The site on HPr, a bacterial phosphocarrier protein, here from a Clostridia bacterium, poses a problem of mixed chemistry. Its strands expose nonpolar side chains among glutamates, and further glutamates lie on a nearby loop and helix. A binder has to cover the greasy patches without burying charges unpaired.

Target sequence: MIIRQLKIVNEAGLHARPAAMFVNLASKFKSSILVEKGDDVYNAKSLISILSSKIVKGDIINLIIEGEDEELAEKALTSLIENML

Starting antibody Fv: VH: QVQLVQSGGEVKKPGASVKVSCKASGYTFTKYSISWVRQAPGQGLEWMGWIQPLDGTTNYEQKFQGRVTMTTDTSTGTAYMELRSLTSDDTAVYYCARRGPPGDYDGYWRELVVWGQGTTVTVSS VL: DIQLTQSPDSLAVSLGERATINCKSSQSLLRSSDQKNVLAWYQQKPGQPPKLLIYWASNRASGVPDRFSGSGSGTDFTLTISSLQAEDVAVYYCQQLYSYPLTFGGGTKVDIK

Folding the sequences together gives this model.
């Protein structure tokens, strides 16, 4: 299990196209991938779940990743979030 | 208090199945995976696999693949491990354990921090 | 799969004396991404579940007495009990957390001499 703290730098946060990009990438991994914001956890492979989280620019989230490919998933999702337009 | 409370001991015949329960309390059940570890009499610990309750994702050790099914009921906060086609080699104490950080929150954690009391499964003719 | 060999299989130590337990891995447990040796030590008393003592080879888990210490790197690891107490009579297991399957050592039984 990897827990990675990230700051959302994208102007749109995790909404619209950024949310779809994030969910599509997360769905390529076999690992369980959760997004934690405050006390709530969201399924990173569910677009409805991610949209319901209402994550915006400047928010601090934790990625919680668990599985055989967890290291690859963490690197890919961290890179995507840090380089999101 | 974080607790894992397991179902009582069982006696099974070869070829039967067993389903062990593990009721979690004191934390957000969907946040952490539940792992299963067994211990044959006088033997060491053997990792079996884990399940993530939020999405149902499982990871099984290869030797149990095809014989084990791990499930959860998020409404009761309960994890289950079912082992099919039992033989005498499956006689063991079965533990559920929760992963989580033993120290600082963020990082790479695979440690088993909280353990259930164990469930003895005896397979005999 | 990563194999862990513990030695000795059992040892008897006088109260207040030092107990030393070794764990050897078939390959390095040094994780390059964070430079951690991903090895844990567990204590199991008779009739009880295992209890986490040490993570990352040398870090004590919360509530673990200072007499327990872990050391080593790469393939060779040691659990030391600096002054054995009566309550430390148990079986001690190492576990590698580097790669799946997350294998355990065979255990080391510690008794009072």

Residues are numbered sequentially along each chain, not by an antibody scheme. All structures are computer models, and every effect on binding is predicted from them rather than measured. Each round modifies the parent, meaning the best design so far.

## Round 1: heavy-chain Gln52

With serine in place of heavy-chain Gln52, the complex is predicted to be far looser than the parent's. This CDR-H2 glutamine rests against the target's Ser32 and Leu34. Serine probably cannot reach as far, although the variant has no reliable docking to confirm it.

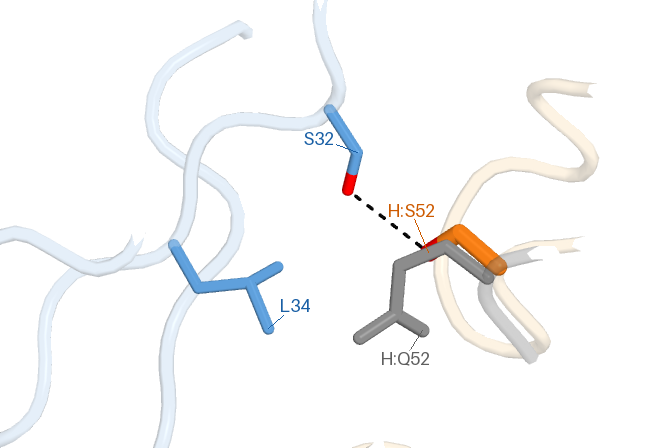
Serine in place of heavy-chain Gln52 near the target's Ser32 and Leu34, with the old side chain gray, the new one orange and target residues blue. Dashes in these pictures mark polar contacts in a single prediction; some don't hold up in repeat predictions, and the text doesn't count them.

## Round 2: heavy-chain Ser33 and Gly107

Per the model, histidine in place of heavy-chain Ser33, together with methionine in place of heavy-chain Gly107, probably impairs recognition severely. In the parent, Ser33 of CDR-H1 hydrogen-bonds to the target's Glu66, and Gly107 of CDR-H3 bonds backbone to backbone with the target's Ile3. The variant's placement is uncertain. Either larger residue could crowd a close contact.

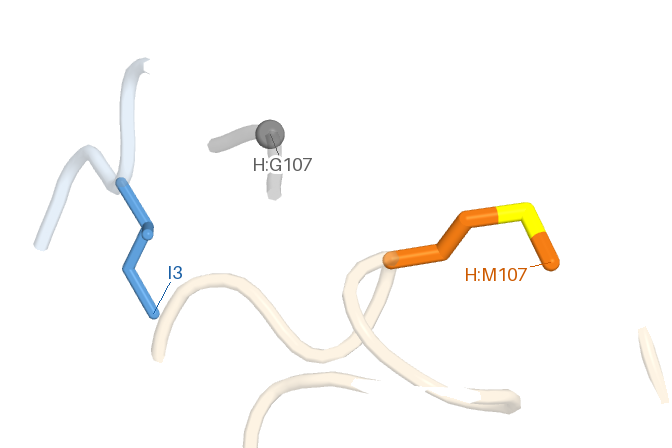
Methionine in place of heavy-chain Gly107 near the target's Ile3, laid onto the parent's pose.

## Round 3: heavy-chain Arg99 and Gly107

Glutamate in place of heavy-chain Arg99 is modeled with leucine in place of heavy-chain Gly107, and the pair appears to impair binding greatly. No dependable complex emerges. Arg99 of CDR-H3 forms a salt bridge with the target's Glu66, which glutamate would repel, while leucine may disturb the backbone pairing with the target's Ile3. This round cannot separate those effects.

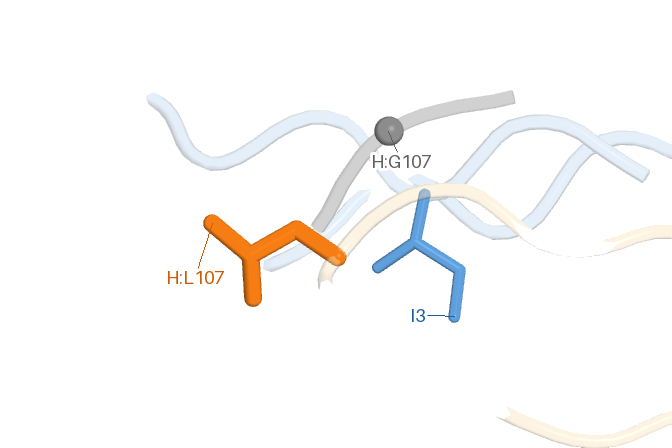
Leucine in place of heavy-chain Gly107 near the target's Ile3, laid onto the parent's pose.

## Round 4: heavy-chain Thr57

The complex with serine in place of heavy-chain Thr57 is predicted to be about as tight as the parent's. This CDR-H2 threonine leans on the target's Ser32, which serine only grazes. Elsewhere, small gains and losses seem to cancel, with heavy-chain Pro102 taking over from Pro101 against the target's Ile3. Threonine's methyl group apparently matters little, and the parent stays.

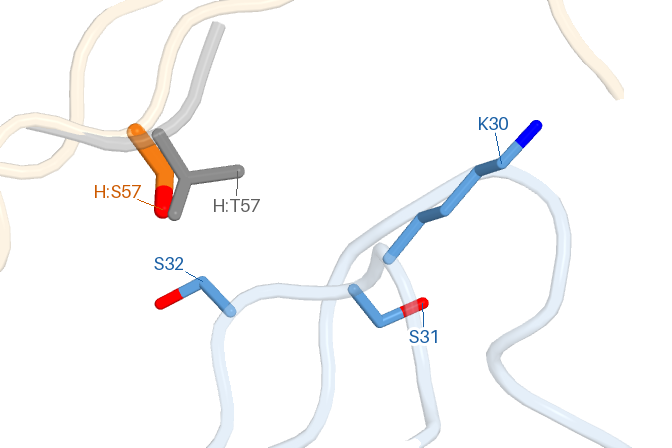
Serine in place of heavy-chain Thr57 beside the target's Lys30, Ser31 and Ser32.

## Round 5: heavy-chain Ser33

Per the model, lysine in place of heavy-chain Ser33 probably damages recognition badly. Lysine might seem a natural partner for the target's Glu66, yet the variant finds no convincing position. As with histidine earlier, the likely difficulty is size, since a short hydroxyl already reaches that carboxylate.

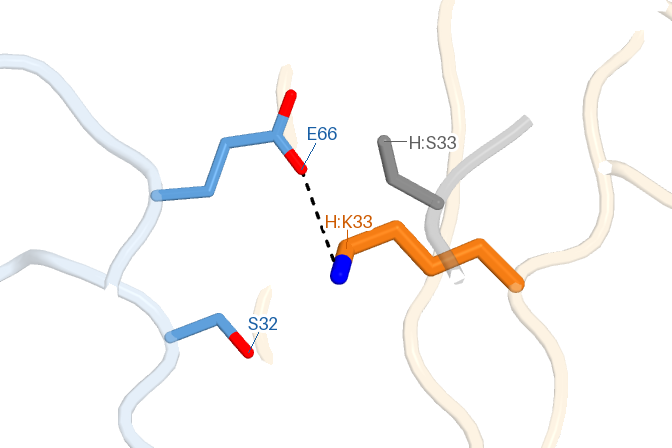
Lysine in place of heavy-chain Ser33 near the target's Ser32 and Glu66.

## Round 6: heavy-chain Lys31 and Arg99

Here the model has phenylalanine in place of heavy-chain Lys31 and lysine in place of heavy-chain Arg99, and binding appears much weaker. Lys31 of CDR-H1 pairs with the target's Glu36 and lies against its Val41 and Ile64. Phenylalanine cannot form that salt bridge, while lysine at 99 keeps the charge but lacks arginine's broad guanidinium group for the target's Glu66. The docking is unreliable, and either replacement could be responsible.

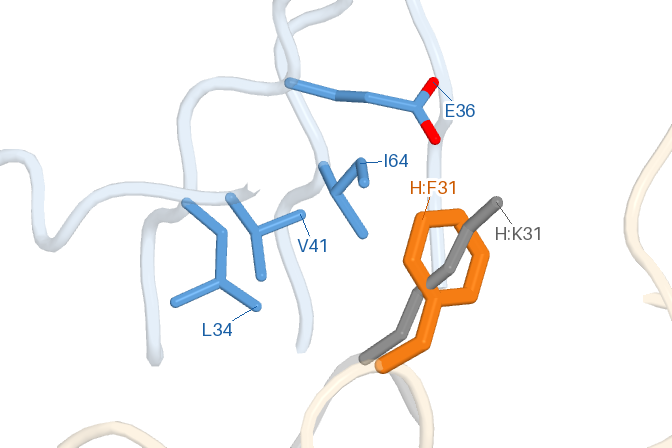
Phenylalanine in place of heavy-chain Lys31 among the target's Leu34, Glu36, Val41 and Ile64.

## Round 7: heavy-chain Lys31

With glutamate in place of heavy-chain Lys31, the predicted complex is much looser than the parent's. The model cannot settle on an arrangement, but the parent suggests a reason: a carboxylate would now face the target's Glu36. Both replacements tried here remove the positive charge that this acid seems to need.

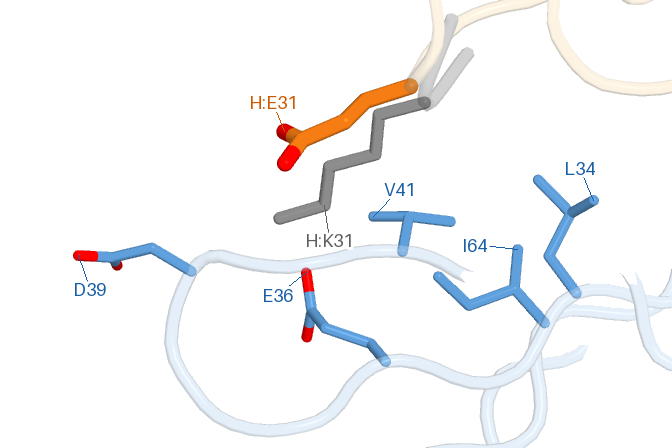
Glutamate in place of heavy-chain Lys31 near the target's Leu34, Glu36, Asp39, Val41 and Ile64.

## Round 8: heavy-chain Tyr105

Per the model, proline in place of heavy-chain Tyr105 probably enhances recognition. The CDR-H3 tyrosine covers the target's Ile3 and hydrogen-bonds to its Glu36, whereas proline merely brushes Ile3. However, heavy-chain Asp106 gains a salt bridge to the target's Arg4 and a hydrogen bond to its Gln5 backbone, and heavy-chain Arg99 now meets the target's Met1. Proline restricts the backbone and may hold the loop in a more suitable shape. This variant becomes the parent.

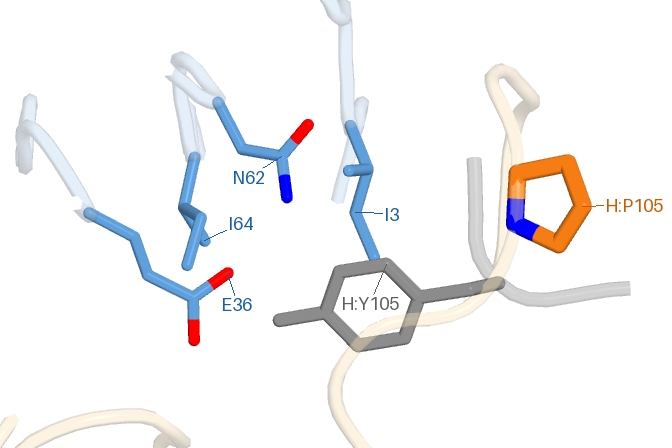
Proline in place of heavy-chain Tyr105 near the target's Ile3, Glu36, Asn62 and Ile64.

## Round 9: heavy-chain Thr57 and Glu111

Asparagine in place of heavy-chain Thr57 is modeled with phenylalanine in place of heavy-chain Glu111, and together they appear to enhance binding. Where threonine simply touches the target's Ser32, the new amide hydrogen-bonds to it and to the target's Lys30 backbone. Position 111 in CDR-H3 has no lasting target contact before or after, though losing an acid could help near an acidic surface.

Heavy-chain Trp109 and Arg110 gain contacts with the target's Met1, while heavy-chain Asp106 loses its recent bonds and Lys31 leaves the target's Ile64. Neither replacement can take sole credit, and both pass into the new parent.

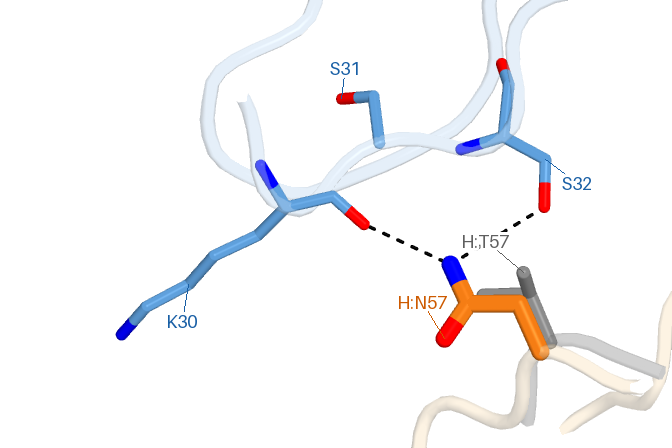
Asparagine in place of heavy-chain Thr57 beside the target's Lys30, Ser31 and Ser32.

## Round 10: heavy-chain Leu54

The complex bearing isoleucine in place of heavy-chain Leu54 is predicted to be far looser than the parent's. Both CDR-H2 side chains nestle against the target's Leu34, Val41, Tyr42 and Asn43. Nearby, heavy-chain Gln52 trades its contact with the target's Leu34 for a hydrogen bond to Glu66. These contacts hardly explain so large a loss, although branching closer to the backbone may spoil the fit.

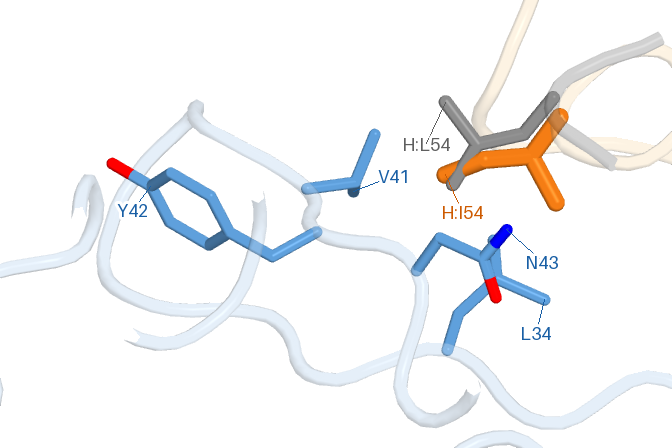
Isoleucine in place of heavy-chain Leu54 against the target's Leu34, Val41, Tyr42 and Asn43.

## Round 11: light-chain Tyr100

Per the model, arginine in place of light-chain Tyr100 probably impairs recognition sharply. This CDR-L3 tyrosine lies on the target's loop at Gly67 and Glu68. Despite the surrounding acids, the arginine variant has no trustworthy docking, suggesting that charge cannot substitute for the ring's flat surface.

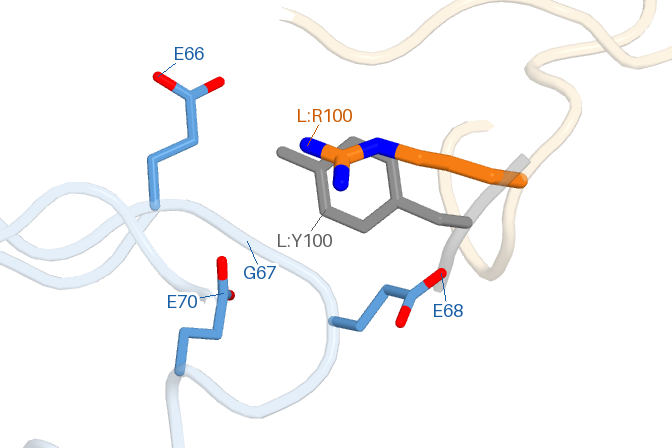
Arginine in place of light-chain Tyr100 near the target's Glu66, Gly67, Glu68 and Glu70.

## Round 12: light-chain Tyr100

The model next has methionine in place of light-chain Tyr100, which appears to weaken binding greatly. Methionine only skims the target's Glu66, Gly67 and Glu68, and a new contact between heavy-chain Arg110 and the target's Met1 does not compensate. Two flexible side chains, one charged and one nonpolar, thus point to a preference for the ring.

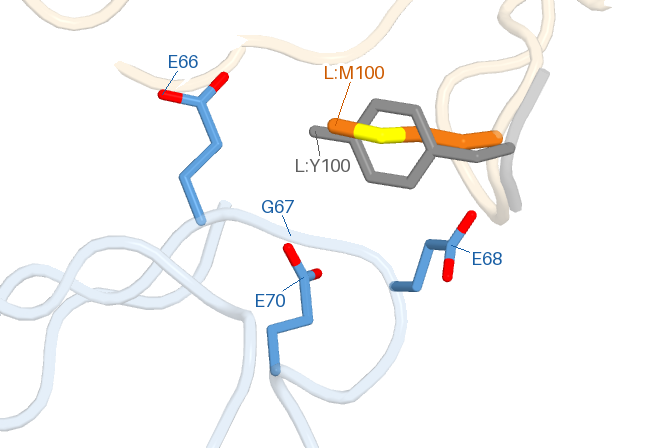
Methionine in place of light-chain Tyr100 near the target's Glu66, Gly67, Glu68 and Glu70.

## Round 13: light-chain Arg31

With aspartate in place of light-chain Arg31, the predicted complex is about as tight as the parent's. The CDR-L1 arginine has only glancing contact with the target's Met1 and Glu71, and aspartate makes no persistent contact. Heavy-chain Arg110 also loses its hydrogen bond to the target's Met1 backbone. This position seems too peripheral for charge to matter much, and the parent is kept.

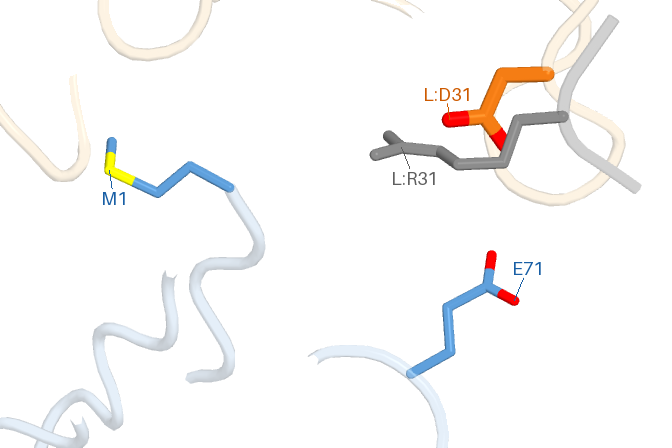
Aspartate in place of light-chain Arg31 near the target's Met1 and Glu71.

## Round 14: heavy-chain Arg110

Per the model, valine in place of heavy-chain Arg110 probably improves recognition. The CDR-H3 arginine forms a salt bridge with the target's Glu70 and a hydrogen bond to its Met1 backbone, while valine only lightly touches Met1. The contacts do not explain the gain. Possibly those bonds fail to repay the cost of immobilizing arginine and stripping away its water. Valine is carried forward.

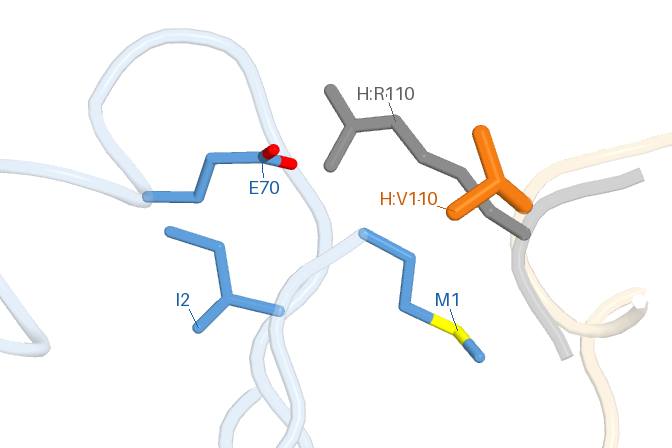
Valine in place of heavy-chain Arg110 near the target's Met1, Ile2 and Glu70.

## Round 15: heavy-chain Arg99

Glutamate in place of heavy-chain Arg99 is now modeled alone, and it appears to impair binding severely. The parent's arginine lies against the target's Met1 and Glu66 and forms a salt bridge with the latter. The variant cannot be placed with confidence, plausibly because attraction becomes repulsion. Charge reversal here suffices for a large predicted loss without any change at heavy-chain Gly107.

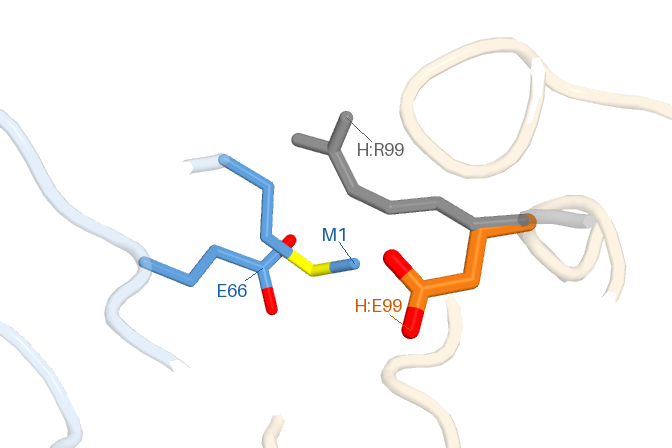
Glutamate in place of heavy-chain Arg99 near the target's Met1 and Glu66, laid onto the parent's pose.

## The resulting design

The best design comes from round 14 and carries Asn57, Pro105, Val110 and Phe111, all on the heavy chain. Its interface is modeled with confidence, and it is predicted to bind far better than the starting antibody.

Final sequence: VH: QVQLVQSGGEVKKPGASVKVSCKASGYTFTKYSISWVRQAPGQGLEWMGWIQPLDGNTNYEQKFQGRVTMTTDTSTGTAYMELRSLTSDDTAVYYCARRGPPGDPDGYWVFLVVWGQGTTVTVSS VL: DIQLTQSPDSLAVSLGERATINCKSSQSLLRSSDQKNVLAWYQQKPGQPPKLLIYWASNRASGVPDRFSGSGSGTDFTLTISSLQAEDVAVYYCQQLYSYPLTFGGGTKVDIK

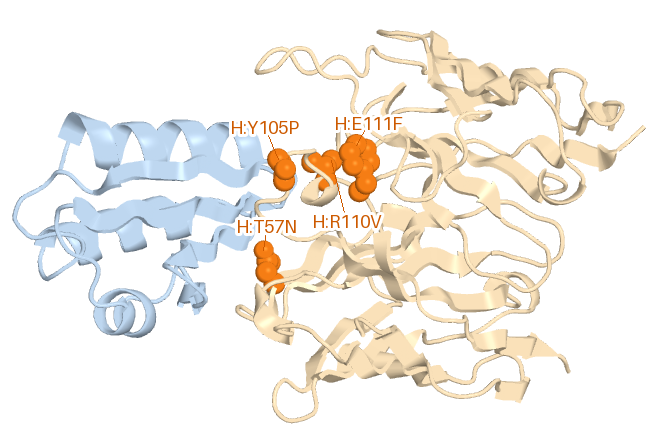
The final complex, with the target pale blue, the binder pale orange and side chains that differ from the start as orange spheres.

## What the target asks of a binder

The predictions favor specific partners for the target's strand glutamates: heavy-chain Lys31 for Glu36, and heavy-chain Arg99 with the small hydroxyl of Ser33 for Glu66. The target's patch around Leu34 and Val41 suits leucine at heavy-chain 54, with glutamine's reach at 52. Its Gly67 and Glu68 suit the ring of light-chain Tyr100. Asparagine at heavy-chain 57 offers hydrogen bonds to the target's Lys30 and Ser32, though its benefit is seen only alongside Phe111.

In CDR-H3, heavy-chain Trp109 covers the target's Met1 and Ile3, and the predictions prefer proline at 105 and valine at 110 even though both give up polar bonds. They disfavor acids at heavy-chain 31 and 99, bulk at 33, serine at 52, isoleucine at 54 and flexible substitutes for light-chain Tyr100. Enlarging heavy-chain Gly107 is suspect but is never tested alone. Positive charge seems useful where it fits a particular strand glutamate, and the site's acidity alone is a poor reason to add more.